The target is a DUF4115 domain-containing protein from the Burkholderia cepacia complex.

Target sequence: MAAGQSMIELKVKQDCWFSVRDKNGKELFSALVRAGETKQVAGDGPFKVTIGNKAGLDTVAFDGKPVDPAKYSAARGNVARFTLP

Starting binder, a nanobody numbered sequentially along its chain: QVQLVEYGGGSVQAGGYLRLSCVASGSISDFIRNGWYRQAPGKERELVASIDDYGDTSYADSVKGRFTISRDNAKNTVYLQMNSLKPEDTAVYYCAAVDLYNGGVQYWGQGTQVTVSS

Folding the sequences together gives this model.
């Protein structure tokens, strides 16, 4: 992680799609995160985050702080989509 | 169960163009993300281009300005337009999808060969 960058941390209890785009639209990460894994993505915010299989989500953290679940509790289908910070 | 089938692969000389198509058994309007990947012999599969259901795209640096990903909901098809092809673009190309309902799974096509000769 470079100095001055932010970090997104995703923990999942089921396999979830995880995608992170930076402020320029570049997809910094896009893959399935397997049940029980933790994935960290560093970059320059703001970020657009997509999590498929939202029911399998455990926690999301931004720069070490838990993200308020209200940011991802409302979703179309089983998908969470939100910005960070 | 989503099924994806790629079309449009083939052999072309350097500087040429090809258009790949990915036809889905379900409606592509239910895909939250589509991607084109490629795998050359002895190399790992790599992302080439992606598009989400908002139309936002991303490209690998090696193909930026040459390749364009698009979706056509009326034809239920995802496309990859490949221009200014180079020998290093030679690979098997795979389409992939993540849908709204089963986001714990990424669906894959069987792949189509693209060969670019100098």
């Amino acid at each position: 992680m470079a100095a001055g960058q932010s970090m997104i941390e995703l923990k999942v209890k089921q396999d979830c799609w995880f995608s992170v785009r930076d402020k320029n639209g570049k997809e910094l990460f896009s893959a399935l995160v397997r049940a029980g894994e933790t994935k960290q993505v560093a970059g320059d915010g703001p970020f657009k985050v997509t999590i498929g299989n939202k029911a399998g989500l455990d926690t999301v953290a931004f720069d070490g702080k838990p993200v308020d679940p209200a940011k991802y509790s409302a979703a179309r289908g089983n998908v969470a989509r939100f910005t960070l910070p | 169960q989503v099924q994806l089938v790629e079309y449009g692969g083939g052999s072309v000389q350097a500087g040429g163009y090809l258009r790949l198509s990915c036809v889905a058994s379900g409606s592509i309007s239910d895909f939250i993300r589509n991607g084109w990947y490629r795998q050359a012999p002895g190399k790992e599969r790599e992302l080439v281009a992606s598009i989400d259901d908002y139309g936002d795209t991303s490209y690998a640096d090696s193909v930026k300005g040459r390749f364009t990903i698009s979706r056509d909901n009326a034809k239920n098809t995802v496309y990859l337009q490949m221009n200014s092809l180079k020998p290093e673009d030679t690979a098997v190309y795979y389409c992939a999808a993540v849908d709204l309902y089963n986001g714990g799974v990424q669906y894959w096509g069987q792949g189509t060969q693209v060969t670019v000769s100098s």

Every structure and binding outcome here is predicted by computation rather than measured.

Trial 1. Will the target be bound less tightly after the binder edits R33Y and V105S?

Result: Yes, far less tightly in the prediction, so the starting design remains the parent sequence. In CDR1, binder Tyr33 keeps the arginine's packing against target Trp17 and its hydrogen bond to target Ser30 but, being uncharged, loses the salt bridge to target Glu27. Binder Thr57 also loses its backbone hydrogen bond to target Arg21. These losses may matter more than V105S, since the valine only grazes target Leu32.

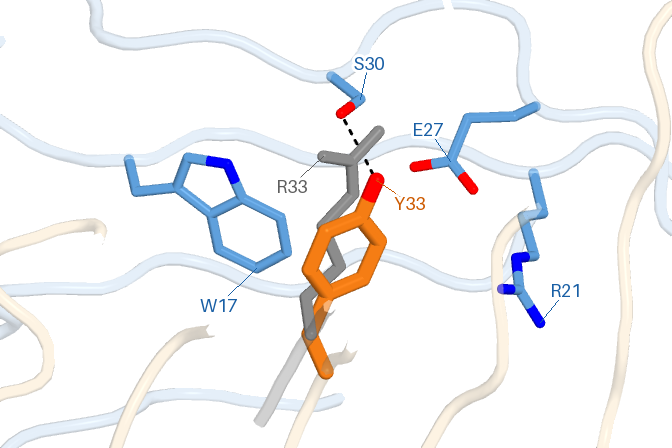
R33Y beside target Trp17, Arg21, Glu27 and Ser30, with the old side chain gray, the new one orange and target residues blue. The close-ups each come from a single predicted structure, whose polar contacts are dashed; the description keeps to bonds found in a majority of the models.

Trial 2. With L100D and G103P, is binding tightened or loosened?

Result: Greatly loosened, by the look of the model, and both edits are dropped. In the parent's CDR3, Leu100 rests against target Arg76, Gly77 and Val79, while Gly103 hydrogen-bonds to target Trp17, backbone to backbone. The variant cannot be placed reliably. Plausibly, aspartate sacrifices nonpolar packing, and proline, rigid and lacking an amide hydrogen, disturbs the backbone pairing.

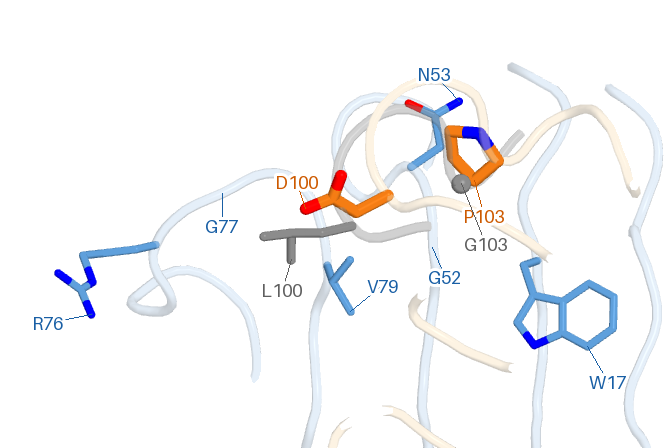
G103P and L100D with target Trp17, Arg76, Gly77 and Val79.

Trial 3. Do D30E and D56S damage binding?

Result: They do; predicted binding suffers badly, and the parent sequence stands. In CDR2, binder Asp56 makes a backbone hydrogen bond to target Arg21 and a salt bridge to target Lys48, whereas Ser56 hardly reaches either. Binder position 30 loses only a faint contact with target Arg76, so removing an acid beside two basic residues seems the likelier cause.

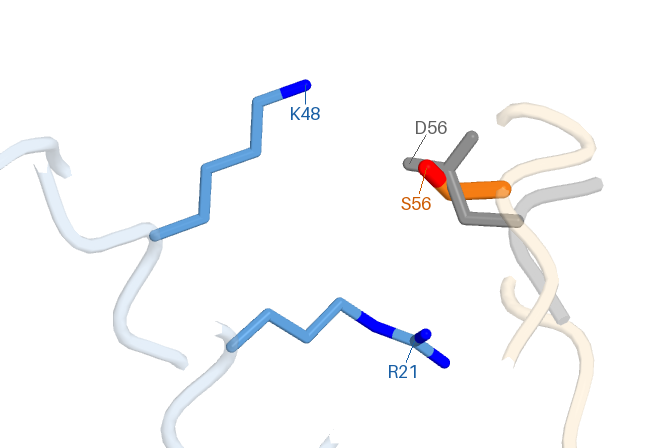
D56S with target Arg21 and Lys48.

Trial 4. In which direction do S50E, D53E, G103L and G104L push binding?

Result: Steeply downward, as modelled, and none is kept. In the parent, Ser50 hydrogen-bonds to target Glu27, Asp53 pairs with target Arg81, and the two glycines lie along target residues 15 to 17. No dependable binding geometry emerges. Binder Glu50 might repel target Glu27 and the leucines might crowd the surface, but the four effects cannot be separated.

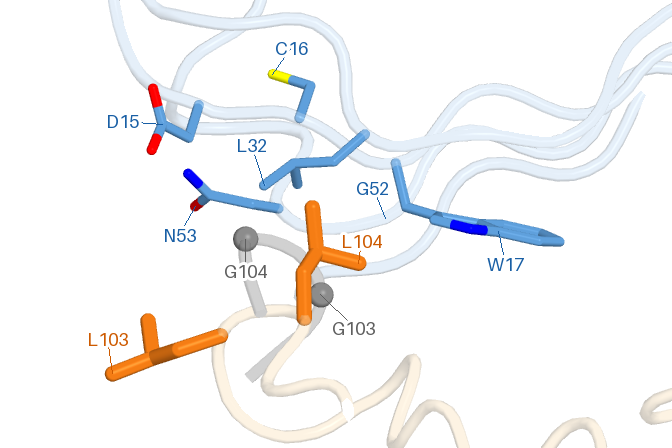
G104L and G103L with target Asp15, Cys16, Trp17 and Asn53.

Trial 5. Is there reason to worry that I32T, R33I, S58K and L100Q might wreck binding?

Result: Yes, binding is predicted to worsen greatly, so the parent sequence is unchanged. Binder Ile32 and Leu100 both lean on target Val79, while binder Arg33 and Ser58 engage target Glu27. The variant's placement is uncertain, but making the first pair polar and removing the arginine's charge could undermine both patches.

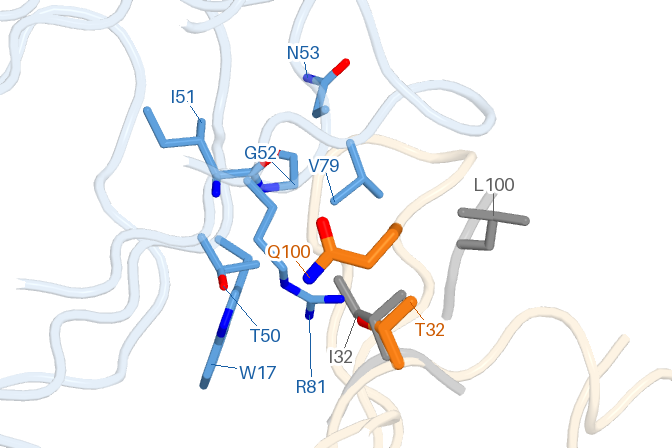
L100Q and I32T, with the variant laid onto the parent's pose, near target Trp17, Thr50 and Val79.

Trial 6. Do I32L and V105Y strengthen binding?

Result: Yes, they strengthen predicted binding, and both enter the parent sequence. Binder Leu32 keeps the isoleucine's contact with target Val79 and adds target Thr50, perhaps because a side chain that branches farther out fits these strands better. Binder Tyr105, like the valine, only brushes target Leu32. Elsewhere, binder Asp61 gains a salt bridge to target Lys26. The contacts point toward I32L, though neither edit is tested alone.

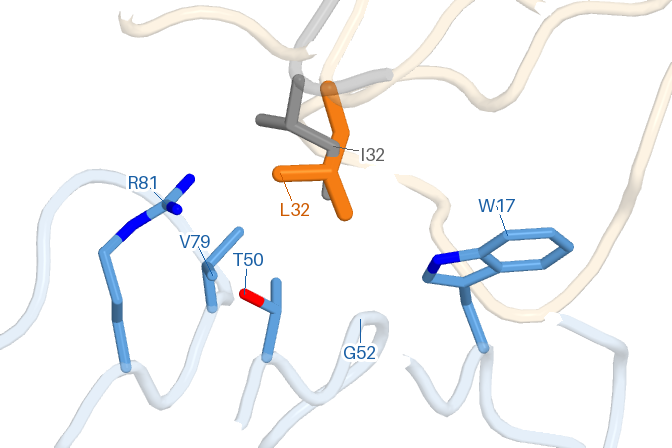
I32L with target Trp17, Thr50 and Val79.

Trial 7. Will the target be held less tightly after Y101G and Y105R?

Result: Yes, much less tightly according to the model, and the edits are discarded. Binder Tyr101 lies against target Gly77, while binder Tyr105 is peripheral. The variant has no trustworthy pose to inspect. Glycine at 101 removes the ring and may leave CDR3 too flexible, although the new charge at 105 could contribute.

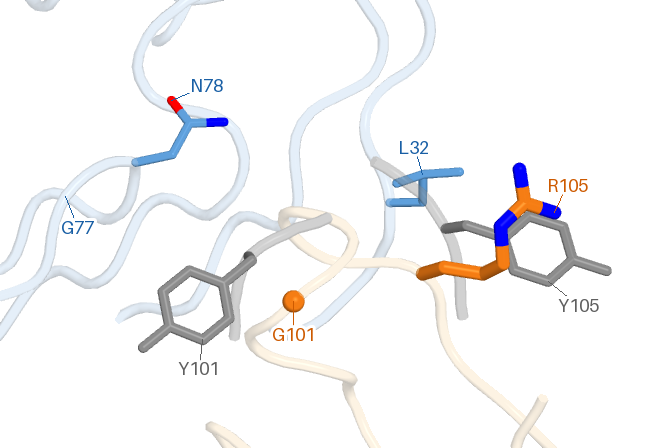
Y101G and Y105R with target Leu32, Gly77 and Asn78.

Trial 8. With L32Y and S58R, is binding tightened or loosened?

Result: Loosened a great deal, the prediction suggests, so neither carries forward. Binder Leu32 fits against target Thr50 and Val79, and the small binder Ser58 hydrogen-bonds to the backbone of target Glu27. Both replacements are bulkier and may not fit, though the modelled complex is too uncertain to show this.

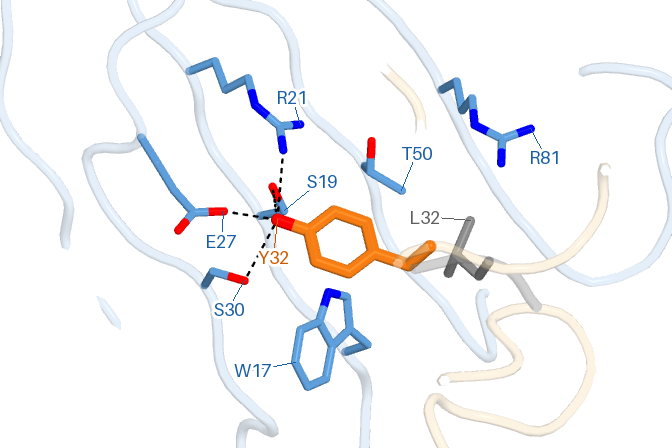
L32Y with target Trp17, Ser19, Thr50 and Arg81.

Trial 9. Do G103N and Y105W damage binding?

Result: They do; computed binding suffers severely, and the parent sequence stays. Binder Gly103 bonds to the backbone of target Trp17, an approach that may leave no room for a side chain, while binder Tyr105 scarcely meets the target. As with proline and leucine at 103, no reliable complex is found, though each of these comes with other edits.

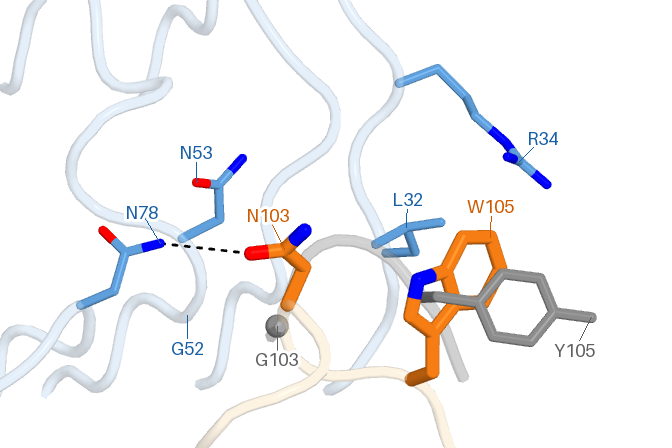
G103N and Y105W with target Leu32, Gly52 and Asn53.

Trial 10. In which direction do D53Y and Y54R push binding?

Result: Sharply downward in the prediction, and both are set aside. In the parent, Asp53 forms salt bridges with target Arg76 and Arg81, and binder Tyr54 lies against that same Arg81. The new contacts are unresolved, but removing an acid and adding a base beside these arginines probably turns attraction into repulsion.

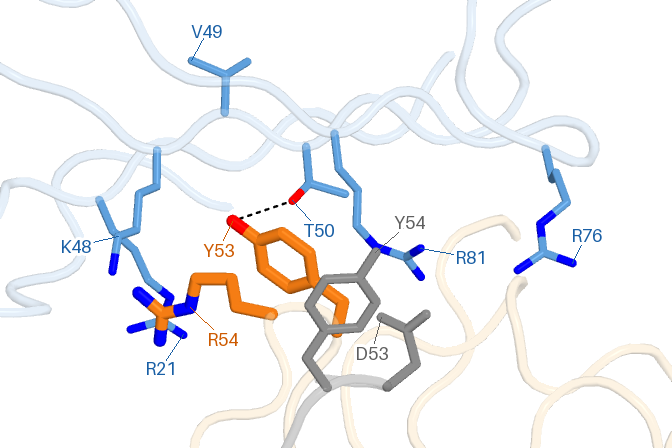
D53Y and Y54R with target Lys48, Arg76 and Arg81.

Trial 11. Should D53S and S58D raise fears for binding?

Result: Yes, binding is expected to be far worse, and the parent sequence is retained. Binder Ser53 lacks the charge that pairs with target Arg76 and Arg81. Binder Asp58 puts a negative charge where the serine meets target Glu27, itself negative. Either could be responsible, and the model offers no firm placement to decide between them.

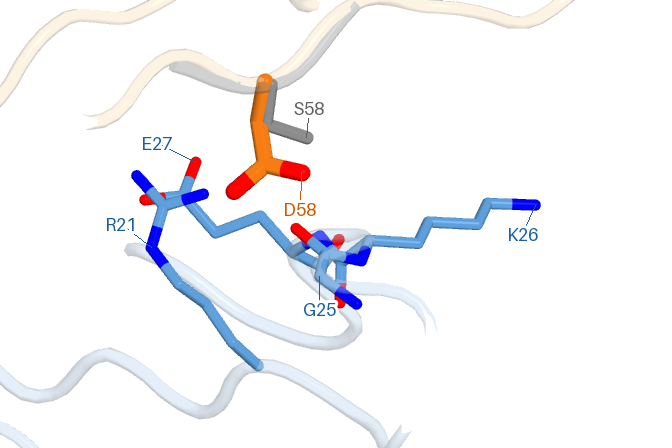
S58D, with the variant laid onto the parent's pose, near target Arg21, Gly25, Lys26 and Glu27.

Trial 12. Do D56E and G104S strengthen binding?

Result: No, predicted binding gets weaker, and the pair is not adopted. Binder Glu56 keeps the backbone hydrogen bond to target Arg21 and makes a salt bridge to target Lys48 that Asp56 lacks in this parent. Binder Ser104 presses on target Asp15 and Asn53, which the glycine only skims. These added contacts do not explain the decline; the loop may need glycine's flexibility.

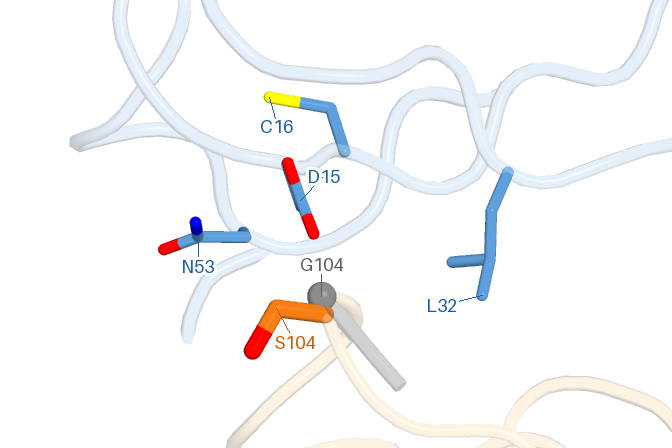
G104S with target Asp15, Cys16, Leu32 and Asn53.

Trial 13. Will the target be bound less tightly after Y54W and S58P?

Result: Yes, far less tightly as computed, leaving the parent sequence as it is. Binder Tyr54 contacts target Arg81, and binder Ser58 hydrogen-bonds to the backbone of target Glu27. The variant finds no convincing position. Tryptophan may be too large, while proline removes the hydroxyl and could distort the binder's backbone.

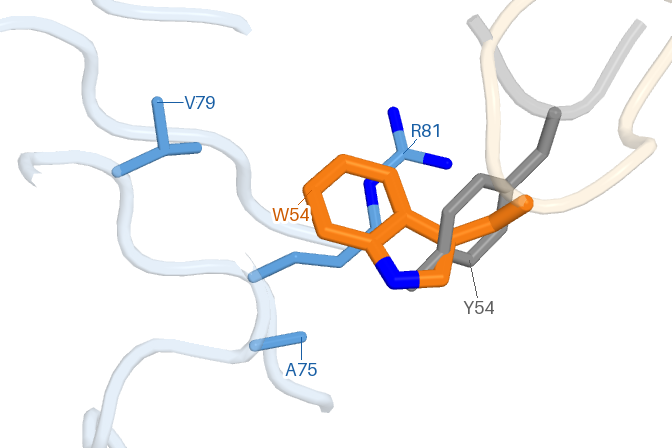
Y54W with target Ala75, Val79 and Arg81.

Trial 14. With R33W and Q106R, is binding tightened or loosened?

Result: Tightened, by the look of the prediction, and both join the parent sequence. Binder Trp33 gives up the arginine's salt bridge and its hydrogen bond to target Ser30, but packs against target Trp17, Glu27 and Ser30 and hydrogen-bonds to that glutamate. Tyr33 in trial 1 lacks this bond, suggesting that a ring suits the site if it also donates to the acid. Binder Arg106 covers target Trp17 and Leu32 as the glutamine does, and may share the credit.

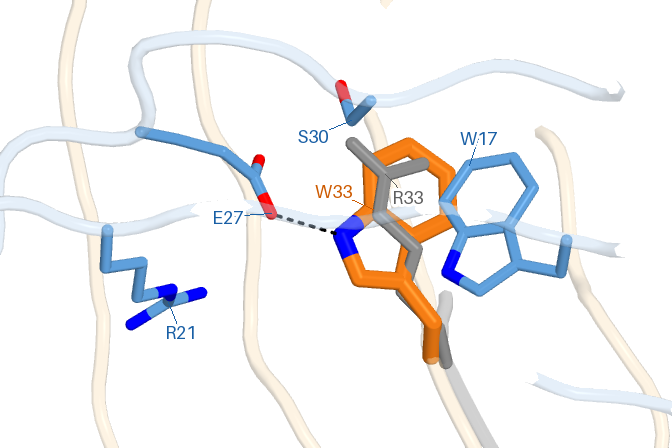
R33W with target Trp17, Arg21, Glu27 and Ser30.

Trial 15. Do F31L, Y54L, D56E and Y105V damage binding?

Result: They don't; modelled binding improves, and all four are carried forward. The longer binder Glu56 forms salt bridges with both target Arg21 and Lys48, where Asp56 bridges only to the lysine. Binder Leu54 preserves the packing on target Arg81, while binder positions 31 and 105 still make little or no contact. Elsewhere, binder Asp52 gains a salt bridge to target Arg21 and binder Ser29 a backbone hydrogen bond to target Arg76, and packing on target Glu27 passes from binder Trp33 to Ser58. Better charge pairing may help, but D56E also appears in the unfavorable trial 12 and cannot take the credit alone.

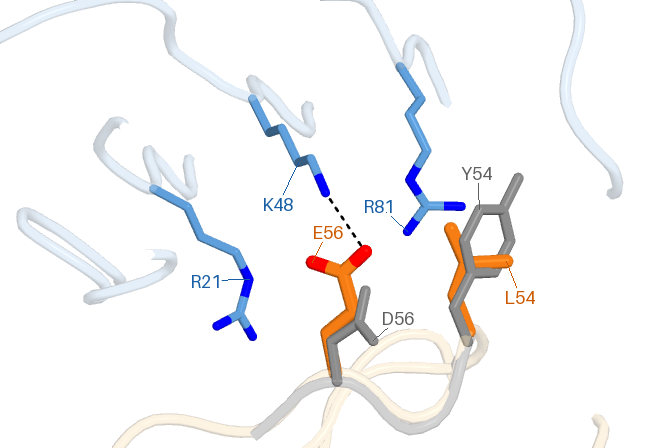
D56E and Y54L with target Arg21, Lys48 and Arg81.

Trial 16. In which direction do L54F and T57V push binding?

Result: Far downward, the model predicts, and neither is kept. Binder Leu54 rests on target Arg81, and binder Thr57 makes a backbone hydrogen bond to target Arg21. The variant has no reliable pose, and the old contacts do not explain why: tyrosine is tolerated at 54 in earlier parents, and valine could keep a backbone bond. Threonine's hydroxyl may help shape CDR2.

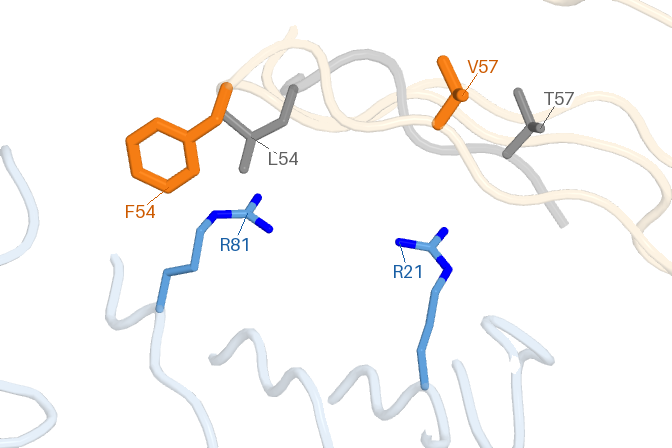
L54F and T57V with target Arg21 and Arg81.

The best design comes from trial 15 and is predicted to bind far better than the start, with a confidently modelled interface. It carries F31L, I32L, R33W, Y54L, D56E and Q106R, with position 105 back at valine.

Final sequence: QVQLVEYGGGSVQAGGYLRLSCVASGSISDLLWNGWYRQAPGKERELVASIDDLGETSYADSVKGRFTISRDNAKNTVYLQMNSLKPEDTAVYYCAAVDLYNGGVRYWGQGTQVTVSS

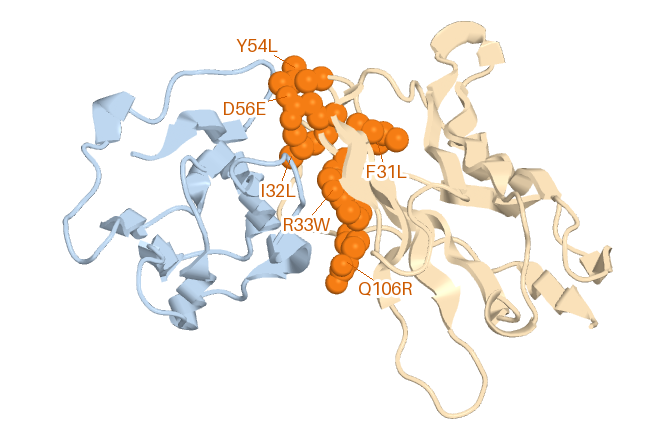
The whole final complex, with the target pale blue, the binder pale orange and side chains that differ from the start as orange spheres.

Against this target, the predictions favor nonpolar packing combined with an acidic CDR2, although every trial combines edits and each preference is therefore an inference. For packing, they favor binder Leu32 against target Thr50 and Val79, and binder Trp33, Val98 and Arg106 around target Trp17, with position 33 also offering a polar bond to target Glu27. Binder Leu100 and Tyr101 supply bulk along the target loop from Arg76 to Asn78. For charge, they favor acids at binder positions 30, 52, 53 and 56, facing target Arg21, Lys48, Arg76 and Arg81, with leucine or tyrosine at binder position 54. Small hydroxyl-bearing residues appear to suit binder positions 50, 57 and 58, and glycines suit 103 and 104, where CDR3 runs close to the target.

The predictions argue against removing the binder's acids at 53 and 56, adding a base at 54, putting charge or proline at 58, making 32 or 100 polar, stripping the ring from 101, or giving 103 or 104 a side chain.